# Tuning a minibinder against a Chloroflexota HIT domain protein

The target is a HIT domain-containing protein from Chloroflexota: MSDLKHRILYSKPISGLISFLFTHADKLVPVSRLRESPNWLAFSHPNPAYPVHILIVPKRKITNWMQLPVADPALYADFVALTQSMIKDFCLEAAGYRLIVNGGINQDFPHLHIHLVAGEAN

The starting design is an 83-residue minibinder: GLEEILRVLREHVEERLRYLQDEHRYAEEVKAAPEDREYVRELVEAFRDAFEFLKNFGGLSDEEKIREARRHLARIFDLLLFN

Predicted starting complex, target first:
């Protein structure tokens, strides 16, 4: 990602819009929804790098992993339940799966997103 | 409701359009790489088109408003998040 593209994506105006869409304009978010829980939205990655490539995002303004509220156990129980249901229902146990959080310079856009992936990378 | 969400979205899009126009001007002034200048230009166009839609719905139904808003946001998401 170029320095200009990164600066724009992580600018206050653009990061604020991304957060607004995921937190307040849910019906307008143009993604292929798979599952939803009280705190999380799971959708198919529109440009998948794996045969199974799911993004899981919080429905709160949480920019990255380090901003997760550690004193909110319901948020994490909800995440675990959601991911376990998808792994079970999509039969990912036997073939194998990964949950990936890209942090720091590896994070592509400024709203926390966790990858649930299975199969060999494209 | 939908009207409130669309009104707030319009305000967000307008503010970001102004920001992106400044970024485009900056990229031209510093003679950024052609691909970076093209990227910012595409963002400006996507946000401009979205803003023009959000200013005036004509006689569109709520379903048509949602569909069109999602179409504009899909273009924006592709440029920002998934390209």
């Amino acid at each position: 990602m170029s320095d200009l593209k990164h600066r724009i994506l992580y600018s206050k105006p653009i990061s604020g819009l991304i957060s607004f869409l995921f937190t307040h304009a849910d019906k307008l978010v143009p993604v292929s929804r798979l599952r939803e829980s009280p705190n999380w939205l799971a959708f198919s990655h529109p440009n998948p790098a794996y045969p199974v490539h799911i993004l899981i995002v919080p429905k709160r303004k949480i920019t990255n992993w380090m901003q997760l509220p550690v004193a909110d156990p319901a948020l994490y129980a909800d995440f675990v339940a959601l991911t376990q249901s998808m792994i079970k229902d999509f039969c990912l146990e036997a073939a194998g799966y990964r949950l990936i959080v890209n942090g720091g310079i590896n994070q592509d856009f400024p709203h926390l997103h966790i990858h649930l992936v299975a199969g060999e990378a494209n | 409701g939908l009207e409130e969400i669309l009104r707030v979205l319009r305000e967000h899009v307008e503010e970001r359009l102004r920001y992106l126009q400044d970024e485009h001007r900056y990229a031209e002034e510093v003679k950024a790489a052609p691909e970076d200048r093209e990227y910012v230009r595409e963002l400006v166009e996507a946000f401009r088109d979205a803003f023009e839609f959000l200013k005036n719905f004509g006689g569109l139904s709520d379903e048509e408003k949602i569909r069109e808003a999602r179409r504009h946001l899909a273009r924006i998401f592709d440029l920002l998040l998934f390209n």

The binder's three helices meet a largely hydrophobic site. It follows the target's mostly helical N-terminal stretch, from Leu4 through Ile14 and Leu21 to Pro30, and extends to a strand-and-loop patch around Phe43, Pro46 and Leu55.

All structures here, and all gains, losses and ties, are computed rather than measured. Each mutant is made from and compared with the template, the best design so far.

## Leucine 80 to phenylalanine

Set against the starting template, this helix 3 mutant is predicted to bind far worse. Leu80 rests against the target's Leu9 and Ile14. Phenylalanine keeps both and reaches Ile18 and Phe109, but the binder's Leu81 loses those same partners. The ring may be crowding out its neighbour.

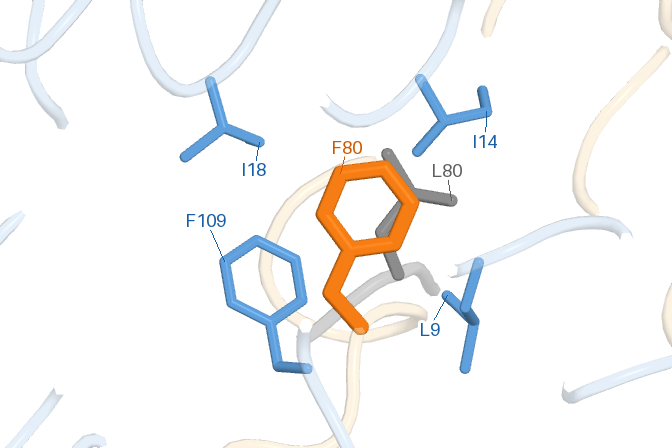
Leucine 80 (gray) to phenylalanine (orange), with target Leu9, Ile14, Ile18 and Phe109 in blue. The close-ups each come from a single predicted structure, whose polar contacts are dashed; the text goes by what most predictions agree on, which may be fewer bonds.

## Phenylalanine 77 to tyrosine

With tyrosine at this helix 3 position, the binder is expected to hold the target less firmly. The ring still touches target Leu21 and Pro30 but trades Val29 for Phe22. Its added hydroxyl finds no hydrogen bond to the target, and is probably costly to bury among nonpolar groups.

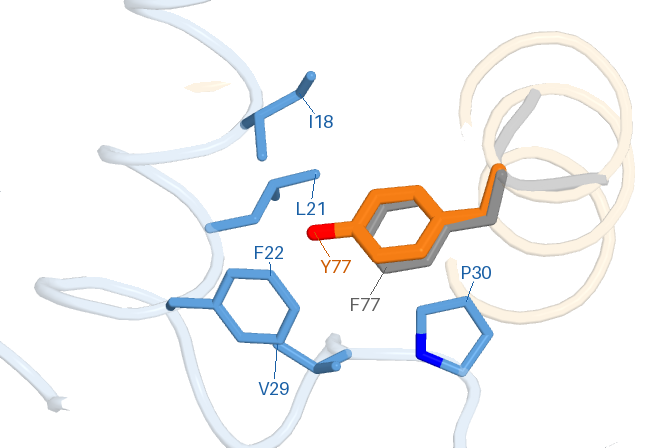
Phenylalanine 77 to tyrosine, beside target Leu21, Phe22, Val29 and Pro30.

## Phenylalanine 82 to tryptophan

If tryptophan goes in at the end of helix 3, predicted binding is far better. It retains phenylalanine's contacts with target Phe43, Pro46 and Leu55 and adds His45 and Phe109, suggesting that the broader indole covers this patch more fully. This mutant becomes the template.

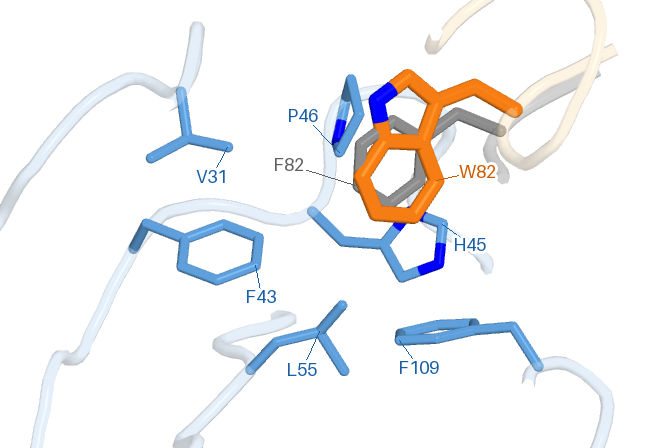
Phenylalanine 82 to tryptophan, among target Phe43, His45, Pro46, Leu55 and Phe109.

## Leucine 80 to isoleucine

Compared with the new template, this mutant's computed binding is far inferior. The side chain leaves target Leu9 and Ile14 for Ile18, and the binder's Tyr19 also loses Ile14. Isoleucine has leucine's volume but branches nearer the backbone, so shape is the likely problem.

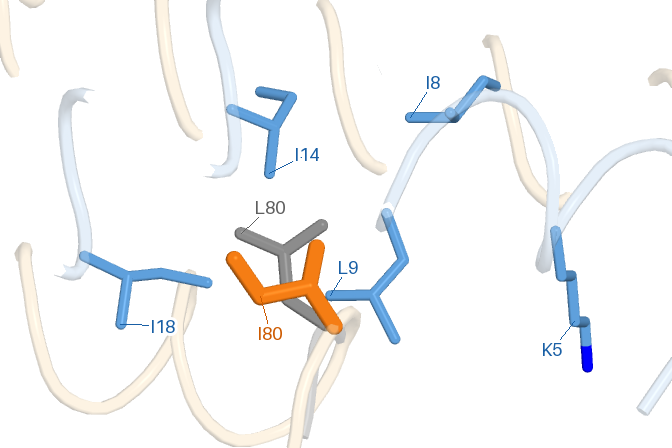
Leucine 80 to isoleucine, with target Leu9, Ile14 and Ile18.

## Tryptophan 82 to leucine

With leucine here, the binder's modelled grip is much weaker. Of the target patch that tryptophan covers, only Pro46 stays in contact. A smaller aliphatic group apparently cannot span this surface.

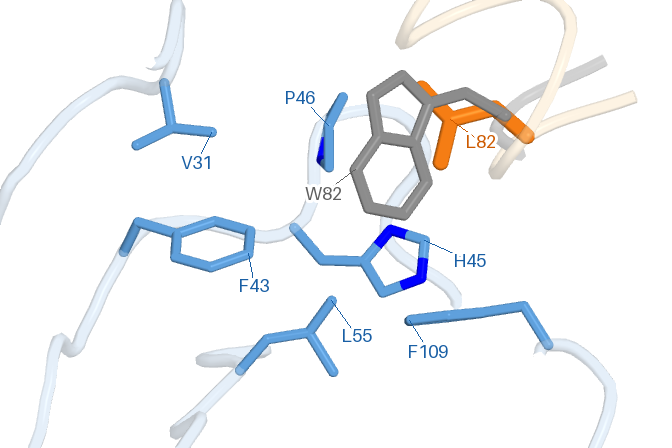
Tryptophan 82 to leucine, facing target Phe43, His45, Pro46, Leu55 and Phe109.

## Leucine 80 to valine

If valine replaces Leu80, the binder is predicted to bind far worse. Valine keeps target Leu9 but loses Ile14, as does the binder's Tyr19. Leucine's reach and shape seem suited to bridging Leu9 and Ile14 without disturbing nearby packing.

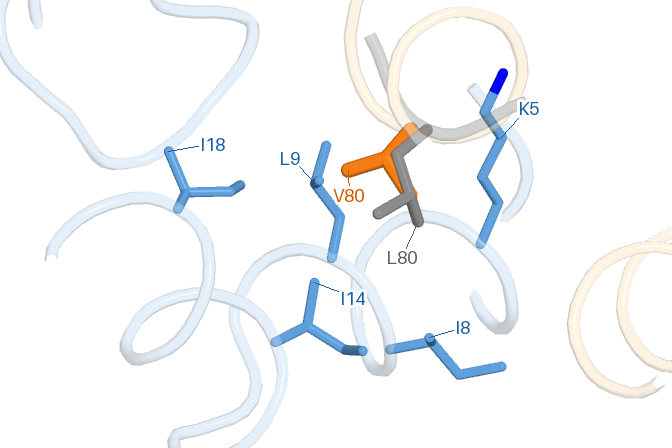
Leucine 80 to valine, near target Leu9, Ile14 and Ile18.

## Valine 8 to isoleucine

This helix 1 mutant is about level with the template in predicted binding. Either side chain leans on target Phe20, and the extra carbon finds no new partner. The template keeps Val8.

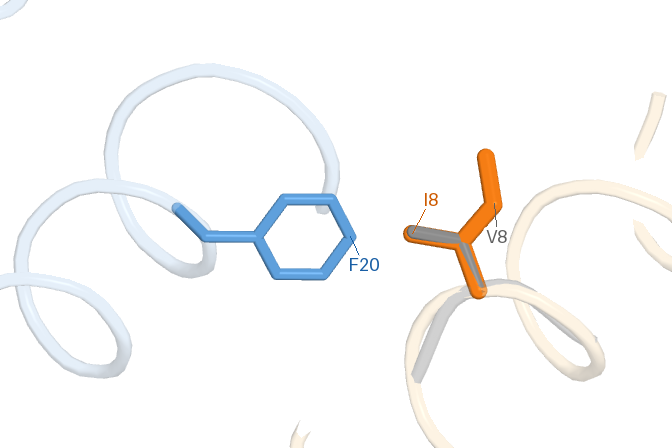
Valine 8 to isoleucine, against target Phe20.

## Arginine 70 to glutamate

With this charge reversal in helix 3, the binder is expected to hold on about as firmly. Arginine hydrogen-bonds to the backbone of target Lys27, Val29 and Val31, but sits near the target's positively charged Arg33. Glutamate gives up those bonds while still touching Leu28. Relief from repulsion may offset the loss. Arg70 stays.

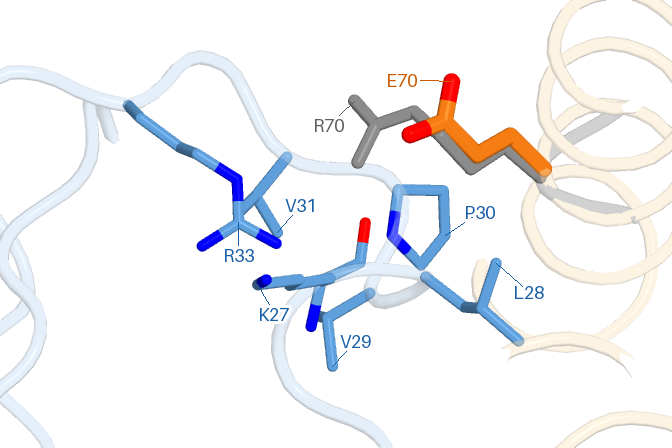
Arginine 70 to glutamate, alongside target Lys27, Leu28, Val29, Val31 and Arg33.

## Leucine 73 to isoleucine

If isoleucine takes this spot in helix 3, the design is predicted to bind about equally well. Both isomers contact target Leu21, Leu28 and Pro30, so this surface seems tolerant of different branching. The mutation is not carried forward.

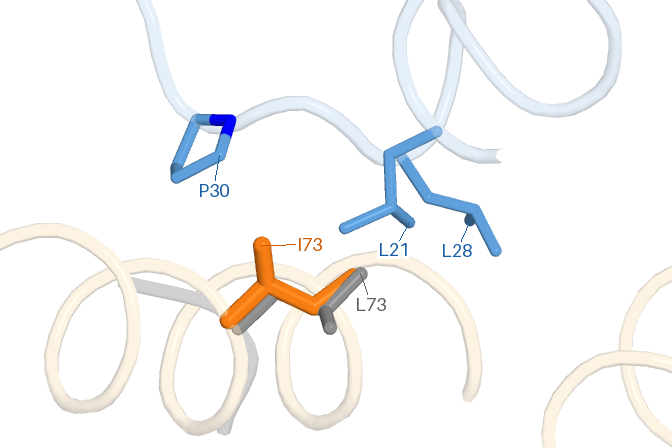
Leucine 73 to isoleucine, with target Leu21, Leu28 and Pro30.

## Phenylalanine 77 to histidine

Next to the template, this mutant shows much poorer computed binding. Histidine keeps target Leu21 and Pro30 but loses Phe22 and Val29, both of which Phe77 touches in the current template. As with tyrosine, a more polar ring appears ill suited to these hydrophobic surroundings.

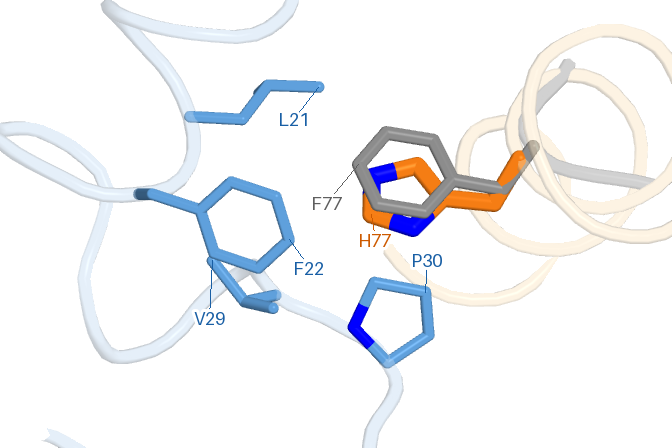
Phenylalanine 77 to histidine, beside target Leu21, Phe22, Val29 and Pro30.

## Leucine 73 to glutamate

With glutamate at 73, the predicted hold on the target is far weaker. The complex cannot be modelled reliably, so the new contacts are unknown. A plausible cause is the cost of burying a charge where leucine meets target Leu21, Leu28 and Pro30.

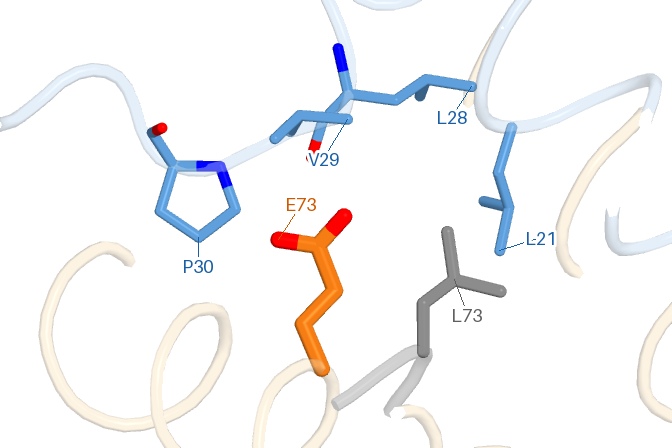
Leucine 73 to glutamate, with target Leu21, Leu28, Val29 and Pro30.

## Arginine 16 to asparagine

If this helix 1 arginine becomes asparagine, the binder is expected to bind better. Both lie against target Pro13 and Ile14 and hydrogen-bond to the Pro13 backbone, and asparagine adds a bond to the Ile14 backbone. Nearby, the binder's His12 gains target Gly16 and Leu17 and its Glu15 gains Pro13, although its Tyr19 loses a hydrogen bond to target Ser11. A compact side chain may let the helices settle together. Asn16 joins Trp82 in the template.

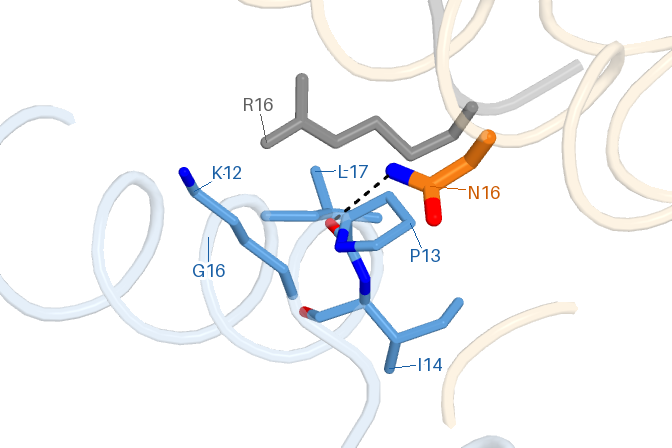
Arginine 16 to asparagine, facing target Pro13, Ile14, Gly16 and Leu17.

## Valine 40 to phenylalanine

Against the updated template, this helix 2 mutant's modelled binding is essentially unchanged. The ring keeps target Leu4 and adds Ile8, but the binder's Leu20 and Glu23 lose touch with Ile8. Packing seems merely to be redistributed, and Val40 is retained.

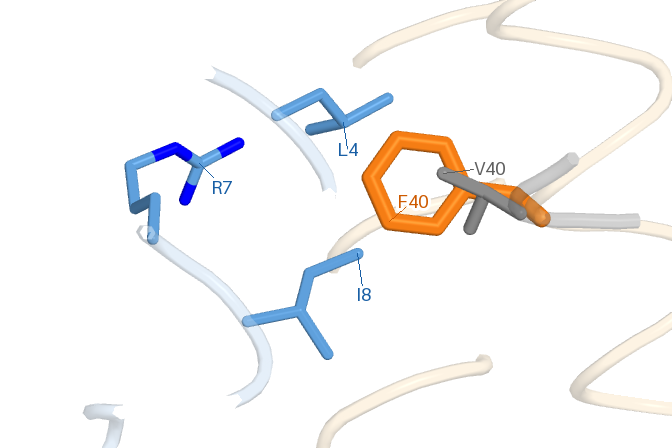
Valine 40 to phenylalanine, near target Leu4, Arg7 and Ile8.

## Asparagine 16 to isoleucine

With isoleucine at 16, the binder is predicted to hold the target about as tightly. The hydrogen bonds to the target backbone disappear, while packing extends from Pro13 and Ile14 to Leu17. Nonpolar contact from another compact residue can apparently compensate. Asn16 remains.

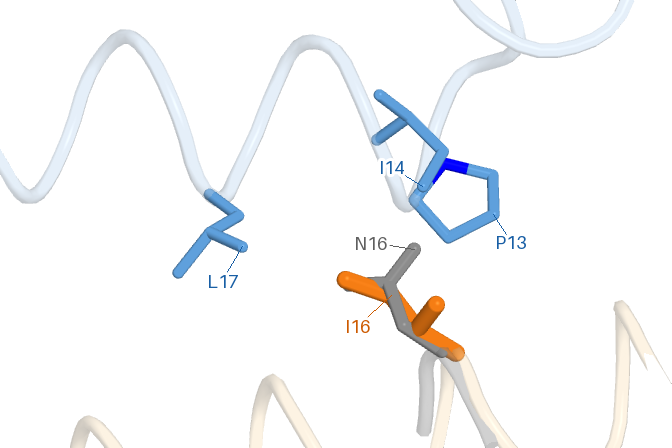
Asparagine 16 to isoleucine, with target Pro13, Ile14 and Leu17.

## Asparagine 16 to tyrosine

If tyrosine goes here instead, computed binding is far worse. It touches target Pro13, Ile14 and Leu17 and hydrogen-bonds to the backbone of Pro13 and Leu17, so the contacts alone do not explain the drop. Bulk may matter, since arginine also trails the smaller residues.

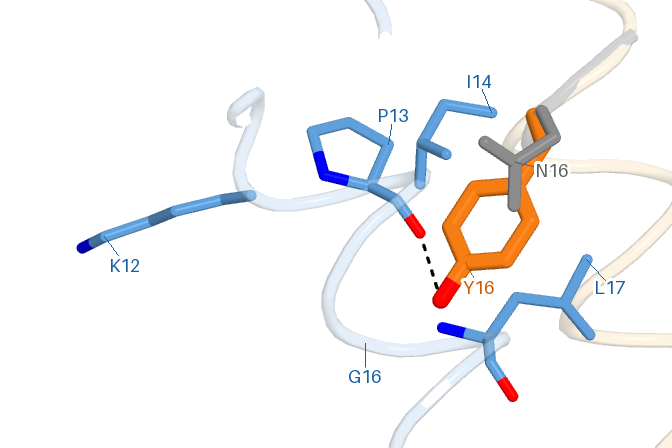
Asparagine 16 to tyrosine, beside target Pro13, Ile14, Gly16 and Leu17.

## Asparagine 83 to serine

This mutant of the binder's C-terminal residue is hard to distinguish from the template in predicted binding. Serine preserves the backbone hydrogen bond to target Lys5 and adds one through its side chain, which may be worth little at a flexible chain end. Asn83 is kept.

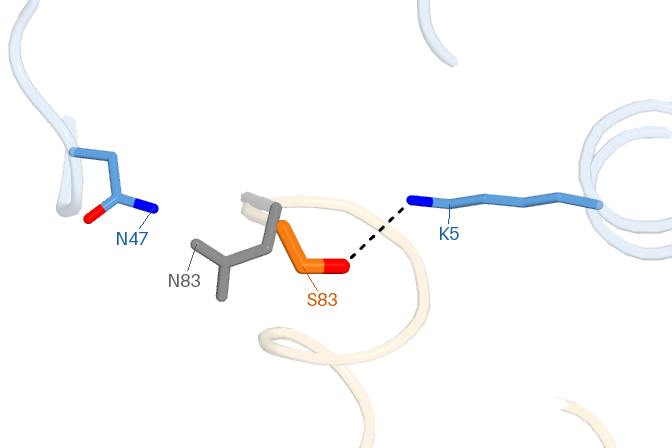
Asparagine 83 to serine, with target Lys5 and Asn47.

## The resulting design

The best design carries phenylalanine 82 to tryptophan and arginine 16 to asparagine: GLEEILRVLREHVEENLRYLQDEHRYAEEVKAAPEDREYVRELVEAFRDAFEFLKNFGGLSDEEKIREARRHLARIFDLLLWN

It is predicted to bind far better than the starting design, with a confidently modelled interface.

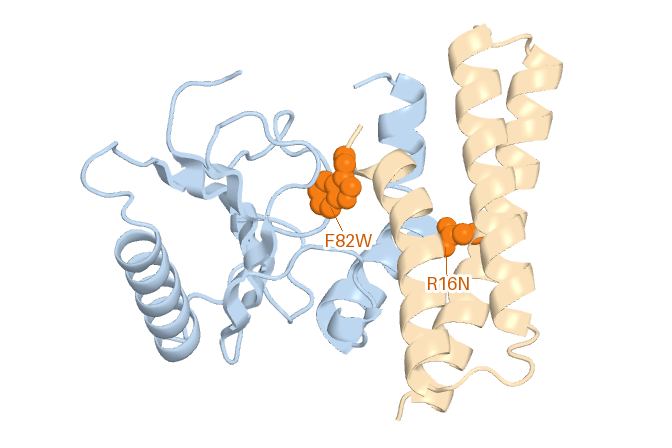
The final complex, with the target pale blue, the binder pale orange, and its Asn16 and Trp82 side chains as orange spheres.

## What this target wants from a binder

The predictions favor a well-fitted hydrophobic face on the binder's helix 3. Position 82 wants a broad aromatic, tryptophan, over target Phe43, His45, Pro46 and Leu55. Position 80 prefers leucine, bridging target Leu9 and Ile14. Against target Leu21 and Pro30, phenylalanine does best at 77, and either leucine or isoleucine serves at 73.

On helix 1, the predictions favor a compact residue at 16, asparagine or isoleucine, facing target Pro13 and Ile14. Binder positions 8, 40, 70 and 83 each tolerate the one alternative tried, without clear benefit.

The changes to avoid are a small side chain at 82, a bulky or beta-branched one at 80, a polar ring at 77, a negative charge at 73 and a large residue at 16. In these models, extra contacts alone do not ensure a gain: size, shape and polarity also have to suit the site.